Nanobody design against toxin CcdB

An aspartate projects from a loop of the bacterial toxin CcdB, with a proline beside it and valine, alanine and phenylalanine side chains nearby. This patch and the neighbouring strands form the site for a nanobody binder. All structures and binding effects described here are computed, and none is measured.

Target sequence: MARYDVFRNAAPRGGRDTPFLLDVQADLLSSLCTRVVVPLRLASGIPRPARTLQPCFTVGGVDVVMDTPAIVGAPVGALGERVGSLAPDGAVILAAIDLLLTGA

Starting nanobody: EVQLQESGGGLVQAGGSLRLSCAASGSDFSKYRMGWYRQAPGKQREVVAVIYSNGNTFYVDSVKGRFTISRDNAKNTVYLQMNSLKPEDTAVYYCNVGGISGGLESEWGKGTLVTVSS

Structure prediction before any mutation:
């Protein structure tokens, strides 16, 4: 698994509102038992996403919003099927995380 | 099958302007992020500008205020207007249409060379 990989959300409560999880953990740290992930929520659940903080993507034909304030550590065993990568959008993803953490 | 055709590259003097175009065919891309990336010799490919389906844009800091990305969904085309060009903008510029569609690949064009002479 690599940074910017996208996984199905395997959590019991997550599939309806948060279909995917975005891996944002550095590849150097891939041996850890956890991954830092950001929920990719259904766009209908966040109708006014904050422009830089909550970027929008299309994953498997589904419109989602990266819910950056909900960033969380997840056990590797809780991640579902890998569905692809948002690596081409890495700069946008990092800009959202930088805004959350530093205000810049 | 998705096909991307870049055009508009060339040799230009510093301070000049170029407009890149990328025409996409094979599907309806109105729902997908379109973007421009560049790679200078010996360097990794980096983002230049992207435009999302909702109209939001992102620019790398080094091009903000100088470059403008836009899209024409009727023509499935994304544009990059490059003004005030600098020698450090010299690179092969690639078009990418992306999102996770079927899981494994984003679509890349063949690239168009931009050379900015001092």
């Amino acid at each position: 698994m690599a940074r910017y990989d996208v996984f199905r959300n395997a959590a019991p409560r997550g599939g309806r509102d948060t279909p995917f999880l975005l891996d944002v953990q550095a590849d150097l740290l891939s041996s850890l038992c956890t991954r830092v992930v950001v929920p990719l929520r259904l766009a209908s659940g966040i109708p006014r996403p904050a422009r830089t903080l909550q970027p929008c993507f299309t994953v498997g034909g589904v419109d989602v919003v990266m819910d950056t304030p909900a960033i969380v550590g997840a056990p590797v065993g809780a991640l579902g099927e890998r569905v692809g990568s948002l690596a081409p959008d890495g700069a946008v993803i990092l800009a959202a995380i930088d805004l959350l953490l530093t205000g810049a | 099958e998705v096909q991307l055709q870049e055009s508009g590259g060339g040799l230009v003097q510093a301070g000049g302007s170029l407009r890149l175009s990328c025409a996409a065919s094979g599907s309806d891309f109105s729902k997908y992020r379109m973007g421009w990336y560049r790679q200078a010799p010996g360097k990794q490919r980096e983002v230049v500008a992207v435009i999302y389906s909702n109209g939001n844009t992102f620019y790398v800091d080094s091009v903000k205020g100088r470059f403008t990305i836009s899209r024409d969904n009727a023509k499935n085309t994304v544009y990059l207007q490059m003004n005030s060009l600098k020698p450090e903008d010299t690179a092969v510029y690639y078009c990418n249409v992306g999102g996770i569609s079927g899981g494994l690949e984003s679509e890349w064009g063949k690239g168009t060379l931009v050379t900015v002479s001092s």

Numbering runs sequentially along each chain and follows no antibody scheme.

At the start, the binder's Arg33 forms a salt bridge with target Asp89, which also accepts a hydrogen bond from binder Tyr52. The binder's Tyr37 rests on target Pro88, and its Phe58 covers target Ala91 and Val92. In CDR3, Ile100 lies against the target's Val6, Val59, Gly84, Ser85 and Leu86, with backbone hydrogen bonds to Thr58 and Gly60. Each candidate changes the binder of the best design so far and is compared with it.

Candidate 1. The Tyr52Glu/Ile100Glu mutation compromises predicted affinity for the target. Tyr52, in CDR2, lies against target Phe57 and Val92 while bonding to Asp89, and Ile100 occupies a largely nonpolar patch. The variant has no reliable placement. One glutamate would face a like charge and the other greasy side chains, so either could be responsible.

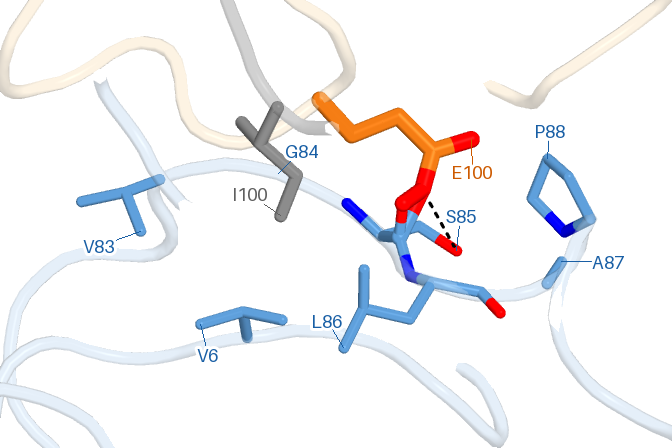
Ile100Glu near target Val6, Leu86 and Pro88, with the old side chain gray, the new one orange and target residues blue. Here and below, any dashes link polar atoms that lie close in one sampled model; the text goes by what most predictions agree on, which may be fewer bonds.

Candidate 2. The Ile100Tyr variant is predicted to bind less avidly than the best design so far. The model cannot settle on a binding arrangement. A long, rigid ring may fit poorly where isoleucine nestles against target Val6, Val59 and Leu86.

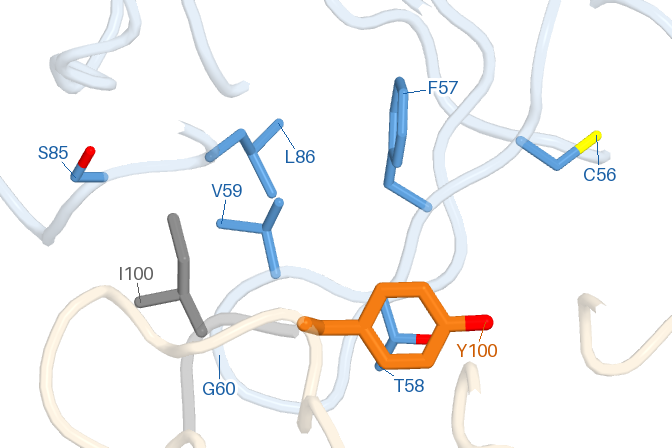
Ile100Tyr laid onto the earlier design's pose, near target Thr58, Val59 and Leu86.

Candidate 3. Predicted consequence of Phe58Leu/Leu104Ile: greatly weakened binding. The binder's Phe58, in CDR2, covers the target helix at Ala91 and Val92, while Leu104 in CDR3 makes no lasting contact. No dependable complex emerges. Loss of the flat ring is the likelier cause, though the pair does not isolate it.

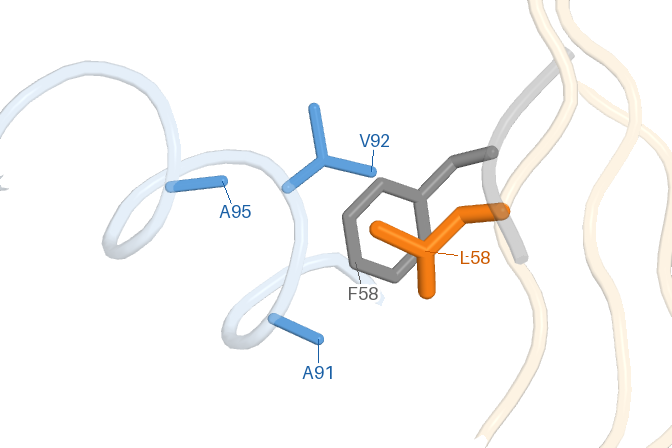
Phe58Leu beside target Ala91, Val92 and Ala95.

Candidate 4. If the binder undergoes Arg33Gln/Tyr52His, its complex is expected to form far less readily. Both original side chains engage target Asp89, and the variant's position is uncertain. Glutamine lacks the charge for a salt bridge, and histidine is shorter than tyrosine, so both links are plausibly disturbed.

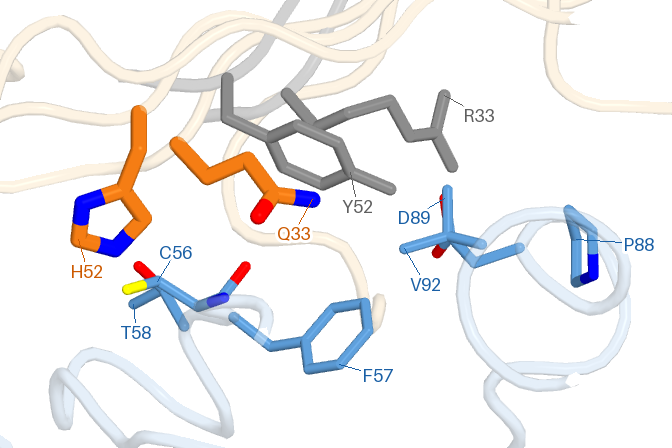
Arg33Gln/Tyr52His near target Phe57, Asp89 and Val92.

Candidate 5. With Arg33His, the binder is modelled to bind much less readily. This lone CDR1 change leaves no trustworthy pose. Histidine is shorter than arginine and mostly neutral, which suggests that target Asp89 needs a partner with both reach and positive charge.

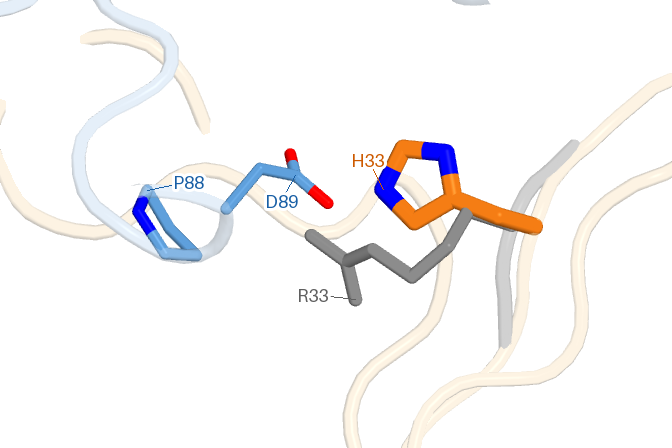
Arg33His laid onto the earlier design's pose, near target Pro88 and Asp89.

Candidate 6. The computed outcome of Tyr52Trp/Ile100Thr is a large loss of binding. The variant does not dock convincingly. Tryptophan is bulkier than tyrosine and lacks the hydroxyl suited to target Asp89, while threonine brings a polar group toward Val6 and Leu86. Their effects cannot be separated.

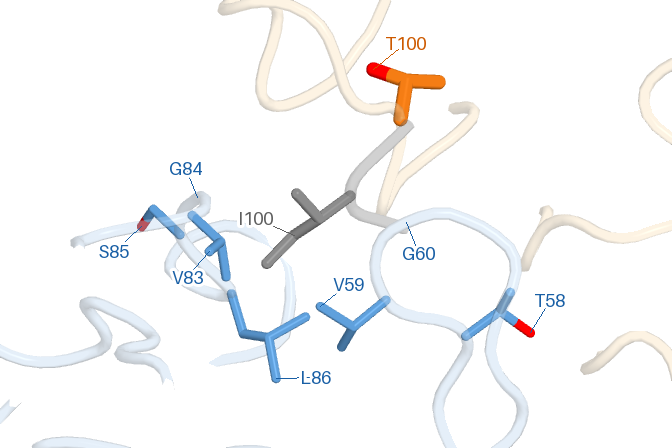
Ile100Thr near target Val59, Gly84 and Leu86.

Candidate 7. The Phe58Val mutation severely compromises predicted affinity. With this change alone, the binder has no clear placement. Valine is hydrophobic but short, and probably cannot span target Ala91 and Val92 as the ring does.

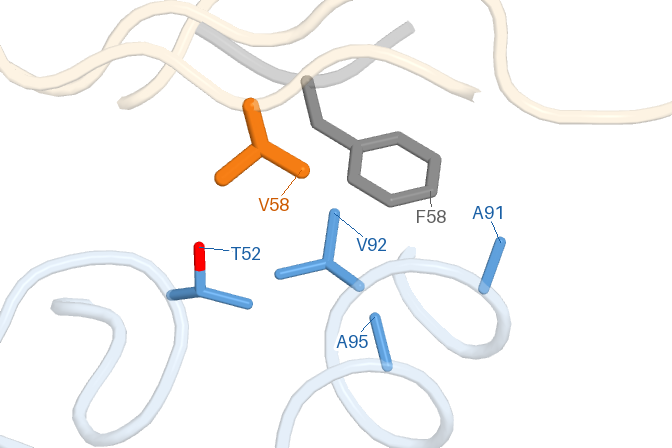
Phe58Val near target Ala91, Val92 and Ala95.

Candidate 8. The Phe58Tyr/Gly103Lys variant is expected to bind far less avidly. Its pose is unresolved. Tyrosine keeps the ring but adds a hydroxyl that may suit the nonpolar helix face poorly. The binder's Gly103 has no stable contact, yet lysine could alter CDR3's shape or charge, so the hydroxyl cannot be blamed alone.

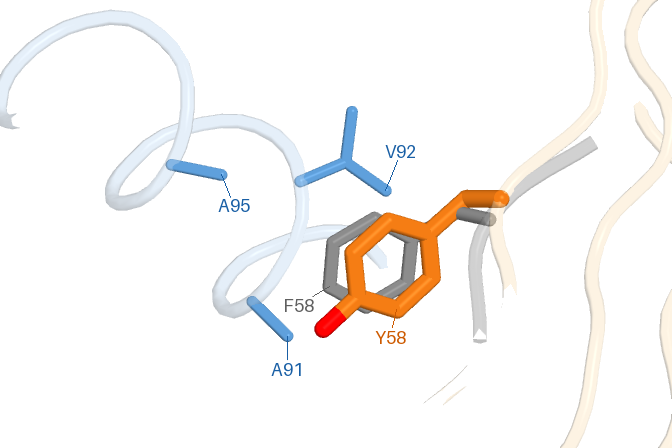
Phe58Tyr beside target Ala91, Val92 and Ala95.

Candidate 9. Predicted consequence of Ile100Ala/Gly103Asp: strengthened binding. Ala100 still touches target Val6, Val59 and Leu86 and keeps the backbone bond to Thr58, but gives up Gly84, Ser85 and the bond to Gly60. Asp103, like the glycine, stays clear of the target. These contacts do not explain the gain, although they suggest that a small nonpolar side chain suffices at position 100. Both changes carry forward.

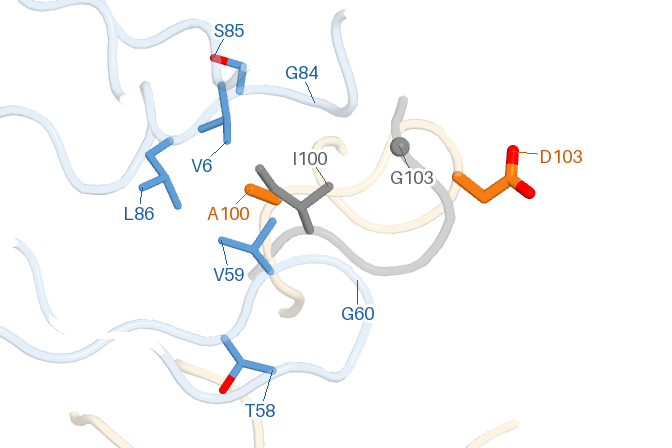
Ile100Ala/Gly103Asp, with target Val6, Thr58, Val59 and Leu86.

Candidate 10. If the binder undergoes Ala100Asp, the modelled complex forms far less readily. Alanine's fit against target Val6, Val59 and Leu86 gives way to an uncertain placement. A carboxylate would probably have to shed water there without gaining a charged partner.

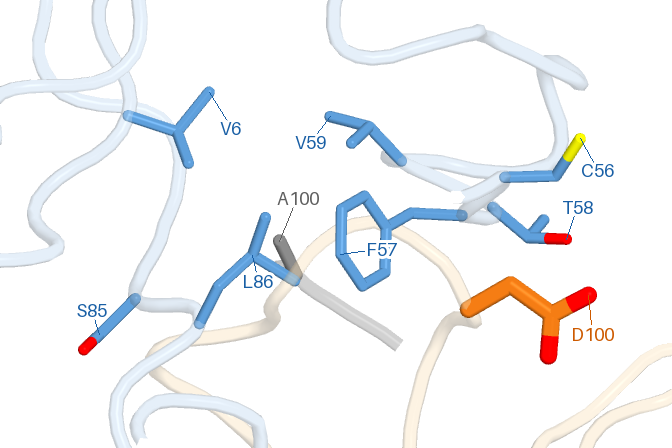
Ala100Asp laid onto the earlier design's pose, near target Val6, Val59 and Leu86.

Candidate 11. With Lys31Phe/Ala100Asn, the binder is predicted to bind much less readily. Lys31, in CDR1, makes a backbone hydrogen bond to target Thr58, which phenylalanine could in principle keep, but no credible complex appears. A polar amide among the nonpolar neighbours of position 100 may be costly, and the new ring may contribute too.

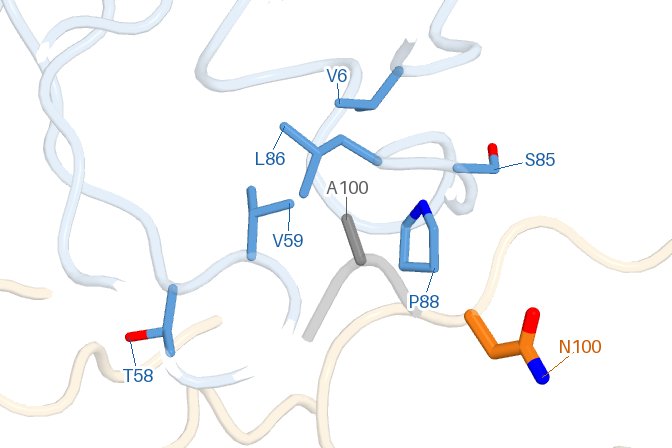
Ala100Asn laid onto the earlier design's pose, near target Val6, Val59 and Leu86.

Candidate 12. The predicted outcome of Tyr52Arg/Gly99Ser for target engagement is a large loss. The model finds no firm arrangement. Arginine could pair with target Asp89, but would replace the ring against Phe57 and Val92 and sit near the binder's own Arg33. Gly99 only grazes target Thr58, though serine might restrict the CDR3 backbone.

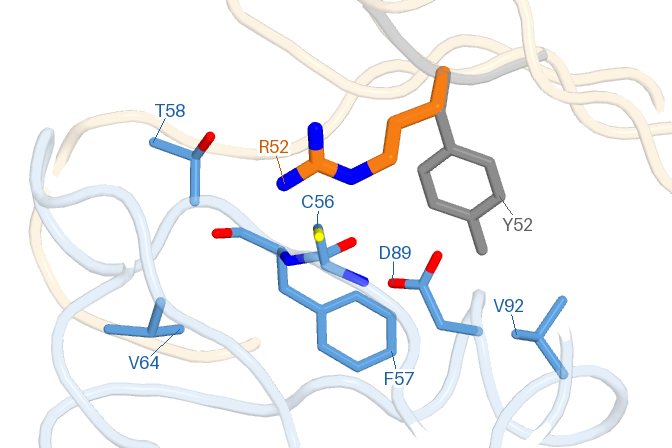
Tyr52Arg laid onto the earlier design's pose, near target Phe57, Asp89 and Val92.

Candidate 13. The Tyr52Asp/Ala100Phe mutation sharply reduces computed affinity. The binder again lacks a reliable position. Aspartate removes the ring and may repel target Asp89, while phenylalanine may crowd the space by Val59 and Leu86, as suspected for tyrosine at position 100.

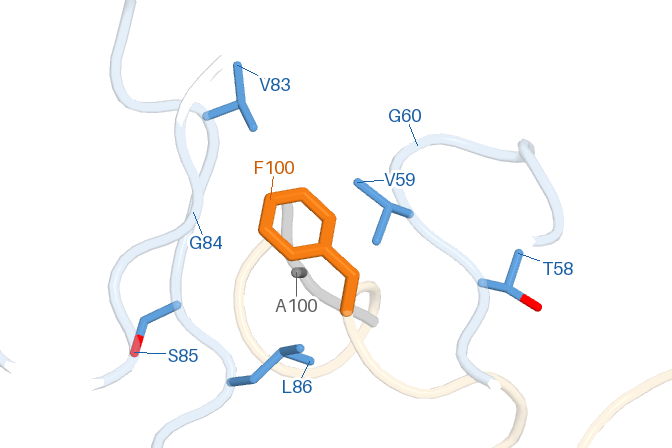
Ala100Phe near target Val59, Gly84 and Leu86.

Candidate 14. The Asn56Phe/Ser106Gln variant is predicted to bind more avidly than the best design so far. Neither original residue holds a lasting contact. Now Phe56 in CDR2 leans on target Arg51, and Gln106 in CDR3 reaches target Pro88. Aromatic rings pair well with arginine, and glutamine extends farther than serine, so either may help. Both changes are kept.

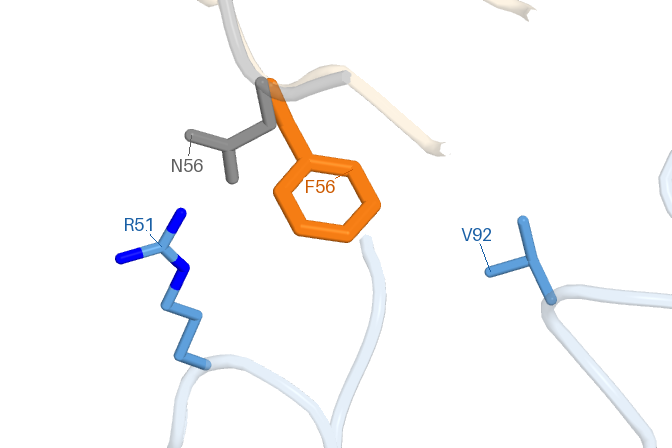
Asn56Phe near target Arg51 and Val92.

Candidate 15. Expected consequence of Asp28Thr/Phe56Asn: greatly weakened binding. The restored Asn56 only brushes target Arg51, and binder position 28 stays away from the target with either side chain. The binder's Arg33 gains some packing against Asp89, evidently too little to compensate. The result points to the value of the ring, though the charge lost at position 28 could also matter.

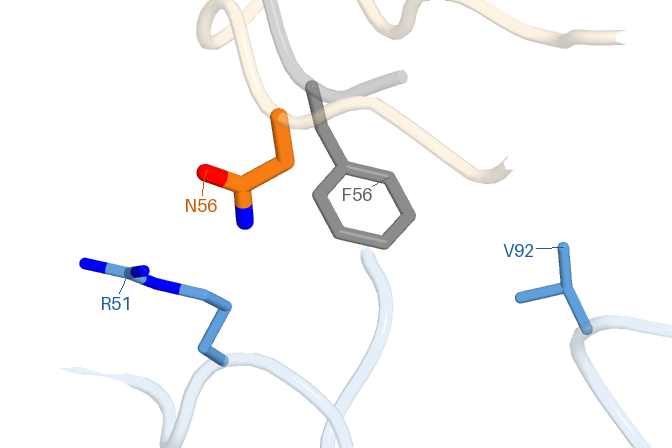
Phe56Asn near target Arg51 and Val92.

Candidate 16. If the binder undergoes Asn54Tyr, its complex is predicted to form about as readily. Asn54, in CDR2, scarcely meets target Cys56, whereas tyrosine rests against it and hydrogen-bonds to its backbone. The binder's Phe56 also reaches target Val92. The added contacts bring no evident benefit, and the change is not kept.

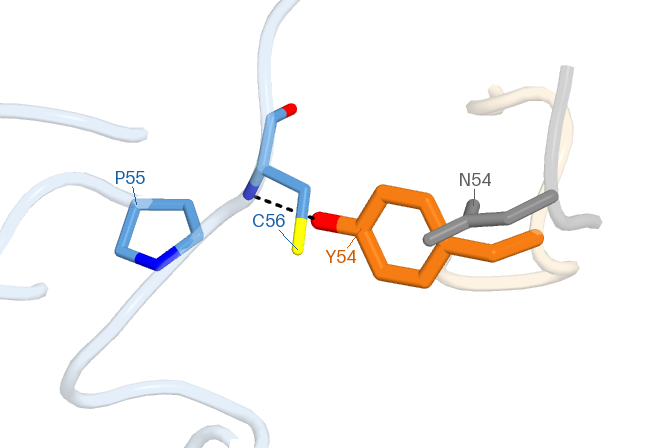
Asn54Tyr beside target Pro55 and Cys56.

Candidate 17. With Ser101Gly, the binder is modelled to bind more readily. This CDR3 position only skims target Gly60, Val83 and Gly84, both before and after. The difference appears next door, where Ala100 leaves target Val59 and settles against Gly84 and Ser85. Glycine's backbone freedom probably lets the loop reseat itself. The change is kept.

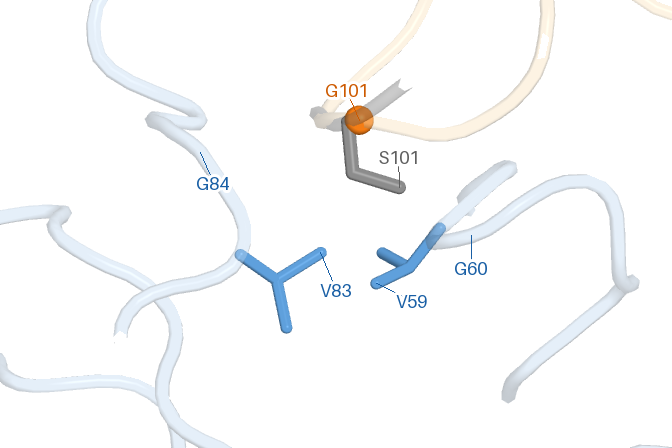
Ser101Gly near target Val59, Gly60, Val83 and Gly84.

The best design overall is candidate 17, carrying Asn56Phe/Ile100Ala/Ser101Gly/Gly103Asp/Ser106Gln. Its predicted binding is far better than that of the starting nanobody, with moderate confidence in the interface.

Final nanobody: EVQLQESGGGLVQAGGSLRLSCAASGSDFSKYRMGWYRQAPGKQREVVAVIYSNGFTFYVDSVKGRFTISRDNAKNTVYLQMNSLKPEDTAVYYCNVGGAGGDLEQEWGKGTLVTVSS

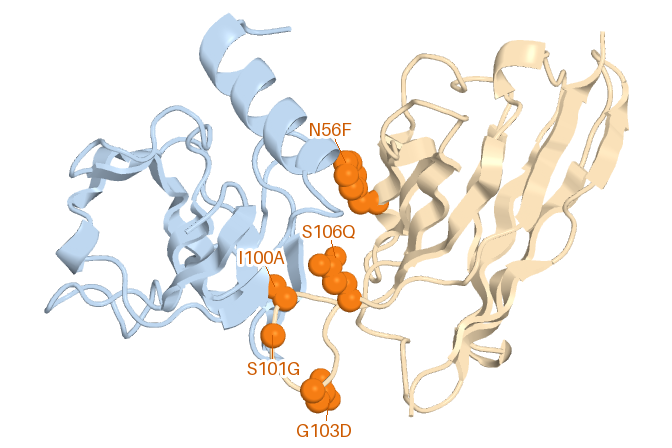
The final complex, with the target pale blue, the binder pale orange and side chains that differ from the start as orange spheres.

The predictions favor a binder that meets target Asp89 with the long, charged Arg33 and with Tyr52, whose ring also covers target Phe57 and Val92. Every replacement of Tyr52 fares worse, though always alongside another change. The target's Ala91 and Val92 suit the nonpolar ring of binder Phe58, and its Pro88 is covered by binder Tyr37, Asn96 and Gln106. Phenylalanine at binder position 56 accompanies a gain, but its contact with target Arg51 is not a steady feature of the final model.

Along the target strand at Thr58, the predictions favor backbone hydrogen bonds from binder Lys31 and Ala100, with Tyr32 packed alongside. A compact nonpolar residue at position 100, followed by a flexible glycine, suits the target surface from Gly84 to Leu86. They disfavor charged, polar or aromatic side chains at binder position 100, loss of the arginine at 33, and smaller aliphatic replacements for the ring at 58.